Interviewer: The target is a response regulatory domain-containing protein from Chloroflexota, with this sequence: MTRTEKNKKKILLVEDEPIVGRLCTRILNAEGFEVDFVPDGRMAMRAVENTDYDLCVSDIRLPGLTGIELYERLKENKPELSLRMIFITGDTMNVNVRSFIQESGIPCLMKPFTPEKLVAAVKALLE

The starting design is a 64-residue minibinder: NPYRIEFRSPEERALYEQLLREARRMYRRRMPNDDYSDPETRRELDEFAAYWAQEKILQLRRAQ

Here is the predicted structure of the unmutated complex.
């Protein structure tokens, strides 16, 4: 039996701002994670159909399928991944979004977040 | 540059420049093997710094 190299943990990043997506990808790659970056929730659903991810980082506000709707679909279709989600958000959340985050317990990073906070949040869920 | 903003005062510009320096230090700490003589690596550092500093200024404006 040949030695198998340990596979990197694979992260799905769902972010519609290209600069934020590139920055998060670079930060997480430097920590040894493999990152697939998609710009919206529908592409995220397609990605999870074709690849097994260890963790998902998603903006709450996405065009089309929102980050909350993405989470709800993952709960039904990919429940293990739904347990390893992190939301990213700007300063403004309406009452319904705040209530959802509070009730779900999903970790949430406020923009702008430090590279250290992003890495710590990911490691806490994967370790 | 999508992270350029118009400053409301010389004090705000000075804060922005301070935030850029802080952002660059934070980024470099997480990227110890980066070679900043490489233009793409330098561009990525500058993009982070501008993003961080602009978002911090906008956050502070909203809190006032």
């Amino acid at each position: 039996m040949t030695r198998t190299e340990k596979n990197k943990k694979k992260i799905l990043l769902v972010e519609d701002e290209p600069i934020v997506g590139r920055l998060c990808t670079r930060i997480l790659n430097a920590e040894g994670f493999e990152v697939d970056f998609v710009p919206d929730g529908r592409m995220a659903m397609r990605a999870v159909e074709n690849t097994d991810y260890d963790l998902c980082v998603s903006d709450i506000r996405l065009p089309g399928l929102t980050g909350i709707e993405l989470y709800e679909r993952l709960k039904e279709n990919k429940p293990e991944l739904s347990l390893r989600m992190i939301f990213i958000t700007g300063d403004t959340m309406n009452v319904n979004v705040r209530s959802f985050i509070q009730e779900s317990g999903i970790p949430c990073l406020m923009k702008p977040f430090t590279p250290e906070k992003l890495v710590a949040a990911v490691k806490a869920l994967l370790e | 540059n999508p992270y350029r903003i118009e400053f409301r005062s010389p004090e705000e510009r000075a804060l922005y420049e301070q935030l850029l320096r802080e952002a660059r230090r934070m980024y470099r700490r997480r990227m110890p093997n980066d070679d900043y003589s490489d233009p793409e690596t330098r561009r990525e550092l500058d993009e982070f710094a501008a993003y961080w500093a602009q978002e911090k200024i906008l956050q502070l404006r909203r809190a006032q």

Designer: Every verdict on binding here comes from assessing a predicted interface, so structures and outcomes alike are computed rather than measured.

Interviewer: The first candidate changes the binder by Tyr3Ser and Arg62Lys. Is binding to the target diminished?

Designer: No, predicted binding is essentially undiminished. Ser3 gives up the tyrosine's contact with target Ile19, and Lys62 only grazes target Asp91, where arginine makes a salt bridge. Binder Tyr51 also trades target Pro112 for Ile19, which may compensate. With no gain, the starting design remains the parent, the best design so far, on which the next candidate is built.

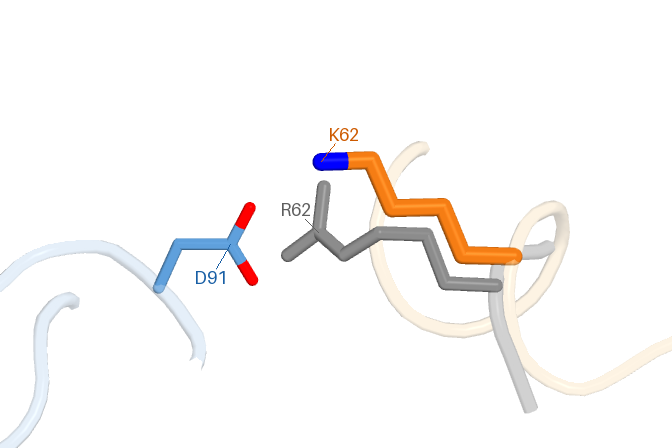
Arg62Lys is shown near target Asp91, with the old side chain gray, the new one orange and the target blue. Throughout, dashed lines are the polar contacts of just the one model drawn; the text counts only contacts that most of the models share.

Interviewer: Does the variant with Asp34Ser and Glu47Gln lose affinity?

Designer: Yes, it is predicted to lose affinity. In the parent, loop residue Asp34 forms a salt bridge with target Arg26, and Glu47, in the second helix, forms one with target Arg22. The variant has no reliable bound position. Removing both negative charges plausibly weakens the hold on those arginines, though this pair cannot apportion the blame.

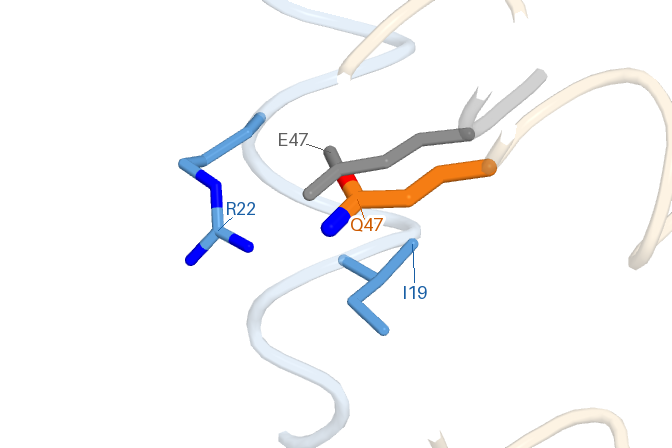
Glu47Gln is shown with target Ile19 and Arg22.

Interviewer: Suppose Gln59Asn goes in. What happens to binding?

Designer: Predicted binding stays put. Gln59, in the binder's second helix, just brushes target Lys111 and Pro112. The shorter asparagine makes a hydrogen bond to the backbone of that lysine, but the new bond brings no clear advantage, so the parent stays.

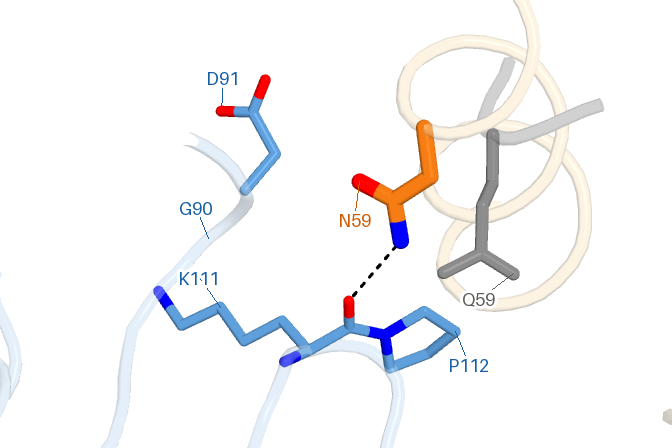
Gln59Asn is shown with target Gly90, Asp91, Lys111 and Pro112.

Interviewer: Does Glu55Asp compromise binding relative to the parent?

Designer: Yes, it compromises predicted binding. Glu55, in the binder's second helix, rests against target Pro112, while the variant cannot be placed with confidence. Aspartate keeps the charge but is one carbon shorter and less suited to helices, so reach or helix stability may be the issue.

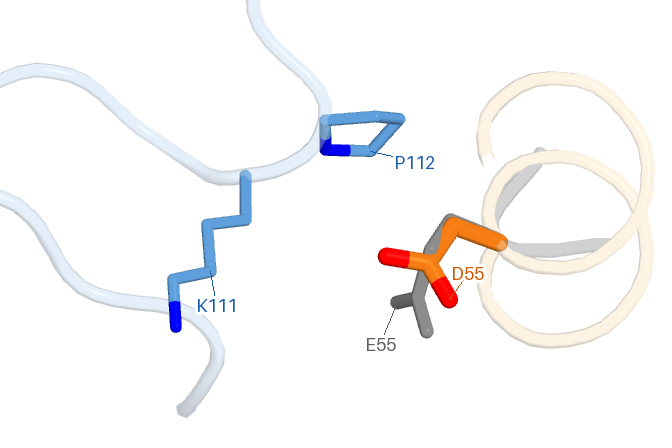
Glu55Asp is shown with target Lys111 and Pro112.

Interviewer: Is binding diminished in the Tyr51Arg variant?

Designer: Yes, predicted binding is greatly diminished. From the binder's second helix, Tyr51 lies against target Val20, Leu23 and Pro112, all nonpolar. With arginine, no dependable complex emerges. The likely reason is that this patch suits an aromatic ring and offers little to offset the cost of burying a charge.

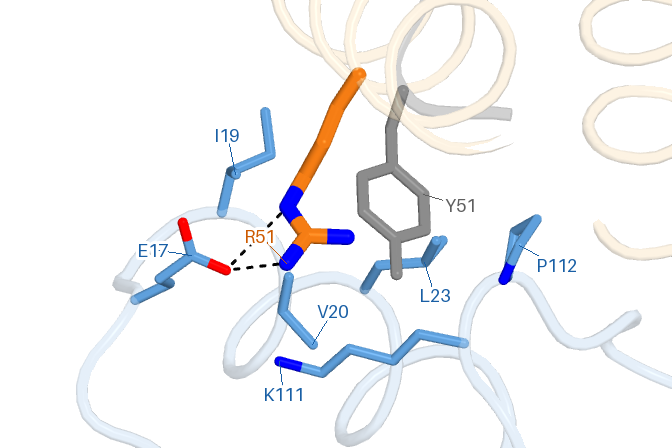
Tyr51Arg is shown with target Glu17, Ile19, Val20, Leu23, Lys111 and Pro112.

Interviewer: Does the Glu44Lys variant lose affinity for the target?

Designer: Yes, affinity is expected to fall. Glu44, also in the binder's second helix, lies against target Arg26 and forms a salt bridge with it. The variant's placement is uncertain, but lysine would put a positive charge beside that arginine, presumably turning attraction into repulsion.

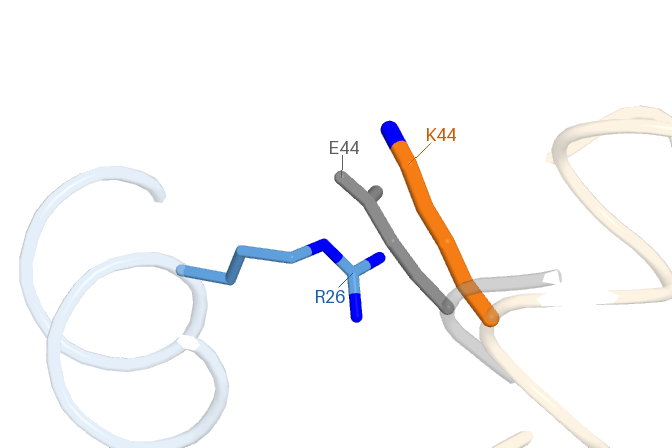
Glu44Lys is shown with target Arg26.

Interviewer: What happens to binding if Asp34Ser is introduced alone?

Designer: Predicted binding decreases. Serine cannot replace the aspartate's salt bridge to target Arg26, and the bound arrangement becomes uncertain. This substitution is thus harmful without Glu47Gln, which suggests that the loop's acid matters and leaves the effect of Glu47Gln unresolved.

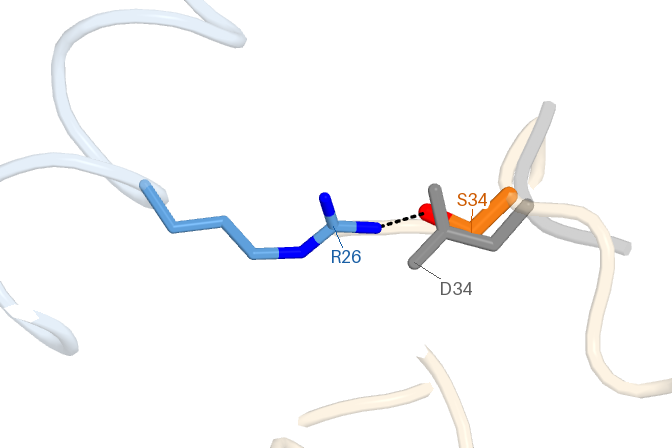
Asp34Ser is shown with target Arg26.

Interviewer: Do Leu15Ala and Tyr51Phe together compromise binding?

Designer: Yes, the prediction is for weaker binding. Leu15, in the binder's first helix, has no consistent target contact, whereas Tyr51 covers the nonpolar patch. The variant gives no trustworthy contacts to compare. Phenylalanine keeps the ring but drops the hydroxyl, and alanine might loosen the binder's own fold. Either could be responsible.

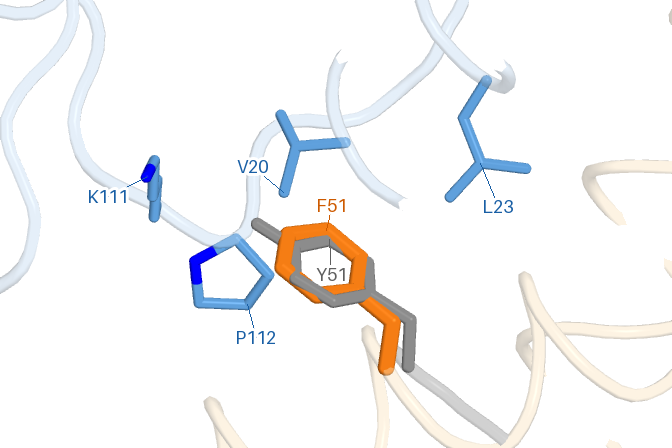
Tyr51Phe is shown with target Val20, Leu23, Lys111 and Pro112.

Interviewer: Is binding diminished with Arg29Met and Glu47Ser?

Designer: Yes, computed binding is diminished. The parent's Arg29, in the first helix, pairs with target Glu116, and its Glu47 with target Arg22. Neither replacement can form a salt bridge, and the variant has no convincing position on the target. Lost charge pairing at either site may explain that. The starting design is still the parent.

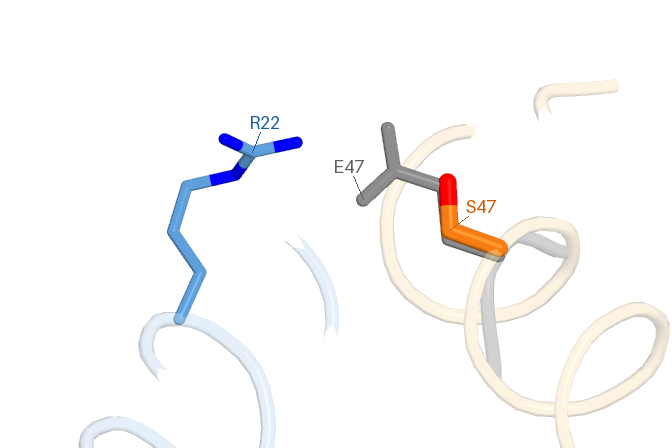
Glu47Ser is shown with target Arg22.

Interviewer: Does the Met31Phe variant lose affinity?

Designer: No, it is predicted to gain affinity. In the binder's loop, Met31 touches target Arg26, Ile27 and Ala30, and phenylalanine keeps the first two. Meanwhile, binder Glu44 lets go of target Arg26, and binder Phe48 of target Pro115. A rigid ring may fit this surface better than a flexible methionine, but the contacts alone don't explain the gain. This candidate becomes the parent.

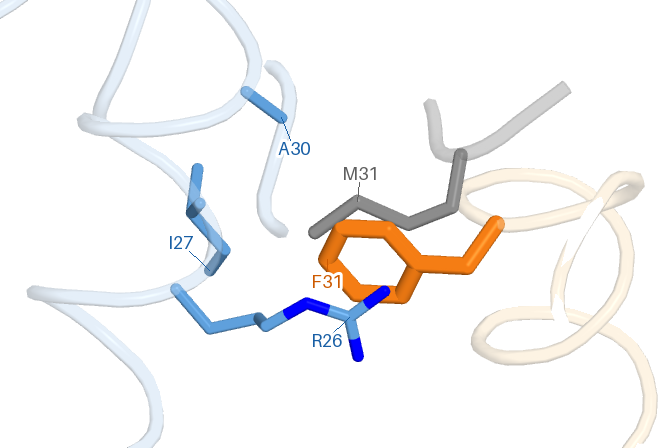
Met31Phe is shown with target Arg26, Ile27 and Ala30.

Interviewer: Say Tyr27Thr and Lys56Met are added to that parent. What happens to binding?

Designer: Binding is expected to decrease. Tyr27, in the binder's first helix, hydrogen-bonds to target Arg26, while threonine makes no lasting contact. Met56, in the second helix, sits against target Pro112 as the lysine does. Binder Glu44 regains its salt bridge to target Arg26, but binder Trp52 loses target Phe113. Shrinking residue 27 is a plausible cause, although it isn't isolated here.

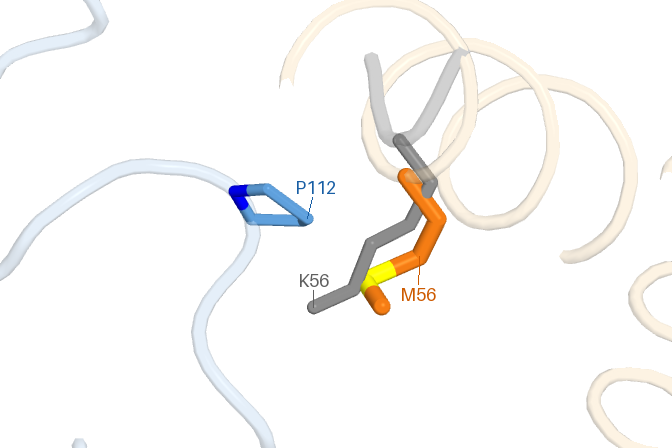
Lys56Met is shown with target Pro112.

Interviewer: Do Phe48Ile and Arg62Glu compromise binding relative to the parent?

Designer: No, modelled binding roughly matches it. In the binder's second helix, Ile48 keeps the phenylalanine's contact with target Leu23 and adds Ile19, while Glu62 replaces a salt bridge to target Asp91 with a like-charge encounter. Binder Tyr27 exchanges its hydrogen bond for packing against target Leu23 and Pro115, binder Gln59 bonds to the backbone of target Lys111, and binder Trp52 loses target Thr114. Gains and losses may cancel, and neither substitution is kept.

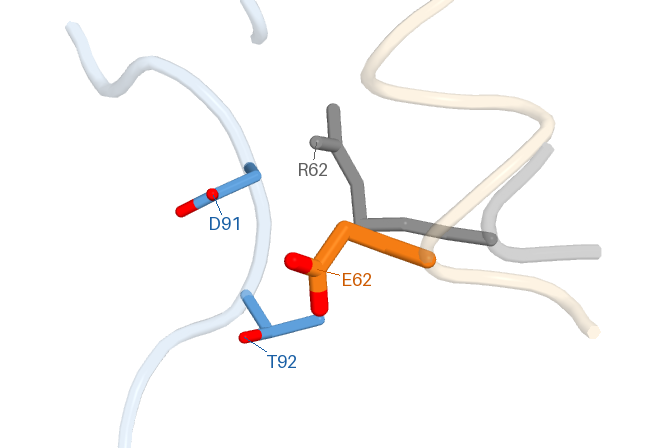
Arg62Glu is shown with target Asp91 and Thr92.

Interviewer: Is binding diminished in the variant with Arg30Asp and Phe48Leu?

Designer: Yes, it is predicted to be diminished. Arg30, in the binder's first helix, pairs with target Glu31 and leans on target Pro115, while binder Phe48 meets target Leu23. The new contacts are too uncertain to read. Aspartate would put a short acid near the target's glutamate, a reasonable suspect, but the leucine may contribute too.

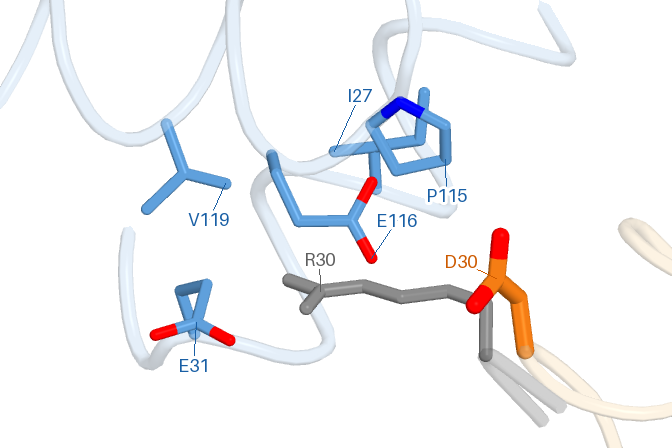
Arg30Asp is shown with target Ile27, Glu31, Pro115, Glu116 and Val119.

Interviewer: Does the candidate with Asp34Asn and Lys56Arg lose affinity?

Designer: Yes, predicted affinity drops. Asn34 loses the aspartate's salt bridge to target Arg26 and finds no stable partner, while Arg56 preserves the contact with target Pro112. Binder Glu44 returns to target Arg26 and binder Tyr51 to target Leu23, without rescuing the result. As with Asp34Ser, the missing charge could be the cause, though Lys56Arg cannot be cleared.

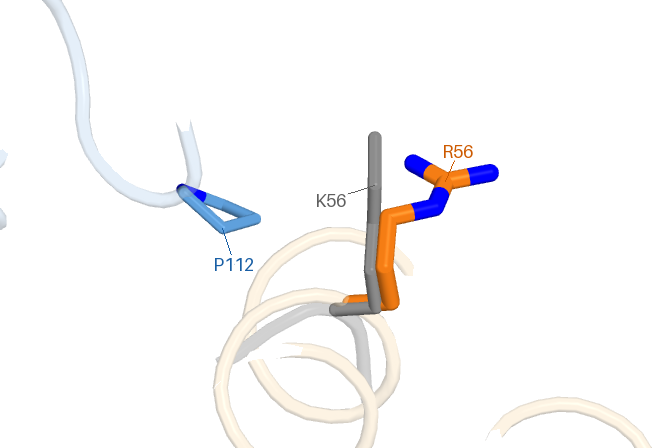
Lys56Arg is shown with target Pro112.

Interviewer: If Gln59Lys is introduced, what happens to binding?

Designer: Computed binding stays about level. The binder's glutamine skims target Met110, Lys111 and Pro112, whereas lysine settles against target Asp91. Like asparagine here, it changes the contacts with little effect, suggesting a tolerant position. The parent still carries only Met31Phe.

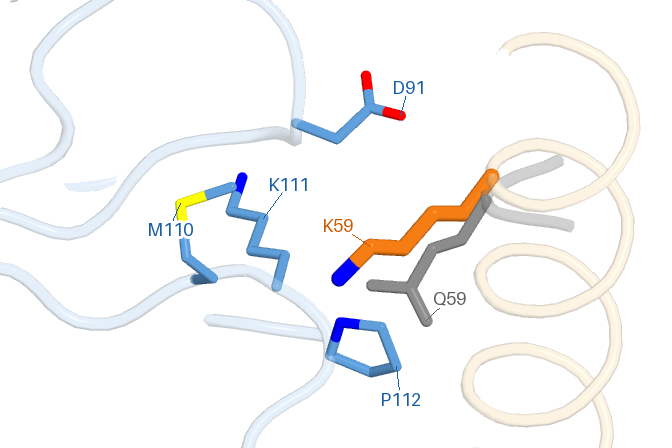
Gln59Lys is shown with target Asp91, Met110, Lys111 and Pro112.

Interviewer: Do Thr41Leu and Tyr51Trp compromise binding?

Designer: No, they bring a large predicted improvement. In this parent, Tyr51 contacts target Val20 and Pro112. Tryptophan keeps both and adds target Leu23, Lys111 and Phe113. Earlier in the binder's second helix, Thr41 has no persistent contact, and leucine only brushes target Arg26. Binder Pro2 also picks up target Ile19, binder Phe48 regains target Pro115, and binder Glu44 recovers its salt bridge to target Arg26. The broader ring probably fills the nonpolar patch better, but the credit belongs to the pair, and both enter the new parent.

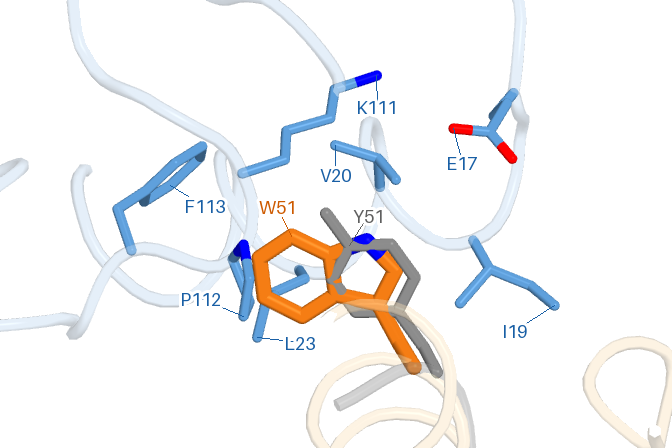
Tyr51Trp is shown with target Glu17, Ile19, Val20, Leu23, Lys111, Pro112 and Phe113.

Interviewer: Is binding diminished in the Tyr27Trp variant?

Designer: No, predicted binding is enhanced. The tyrosine's hydrogen bond to target Arg26 gives way to tryptophan packing across target Leu23, Arg26, Ile27 and Pro115. Nearby, binder Arg30 gains a salt bridge to target Glu116, binder Phe31 reaches target Ala30, and binder Glu44 nestles against target Arg26. Broad nonpolar contact seems to be worth more here than the hydrogen bond, and the substitution is kept.

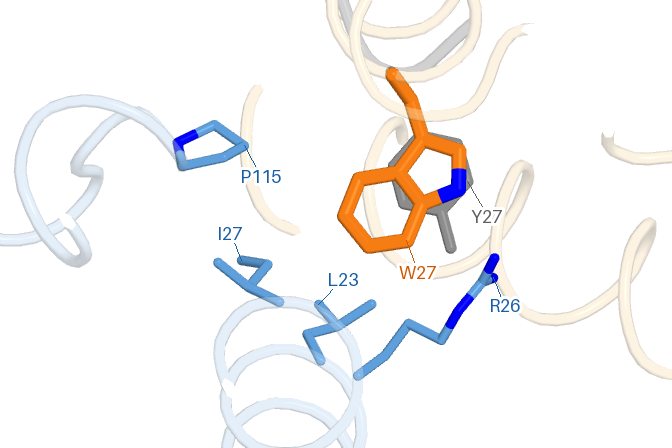
Tyr27Trp is shown with target Leu23, Arg26, Ile27 and Pro115.

Interviewer: Which design is best overall?

Designer: The one carrying Tyr27Trp, Met31Phe, Thr41Leu and Tyr51Trp. Its interface is modelled with confidence, and it is predicted to bind far better than the start. Its sequence is: NPYRIEFRSPEERALYEQLLREARRMWRRRFPNDDYSDPELRRELDEFAAWWAQEKILQLRRAQ

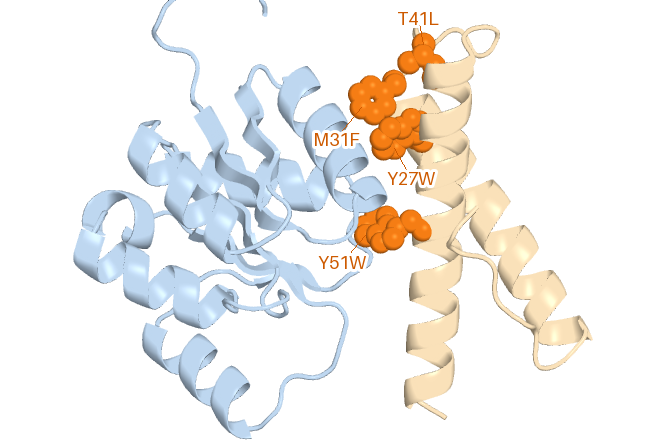
The whole final complex is shown with the target pale blue, the binder pale orange and the side chains that differ from the start as orange spheres.

Interviewer: What does this target want from a binder?

Designer: The predictions favor large aromatic side chains over the nonpolar surface formed by target Val20, Leu23, Ile27, Pro112, Phe113 and Pro115. On the binder, Trp27 and Phe31 each help as single substitutions, Trp51 helps in company with Leu41, and Phe48 and Trp52 extend the packing.

Around that core, they favor complementary charges. Binder Asp34 and Glu44 face target Arg26, and single substitutions support an acid at each. Binder Glu47 faces target Arg22, and binder Arg30 faces target Glu31 and Glu116, though the evidence for those comes only from paired substitutions. Beside target Pro112, binder position 55 does better with glutamate than aspartate. Binder positions 3, 59 and 62 appear more forgiving.

The predictions argue against arginine at binder position 51, neutralizing 34 or reversing the charge at 44, and, less certainly, against a small side chain at 27 or an acid at 30.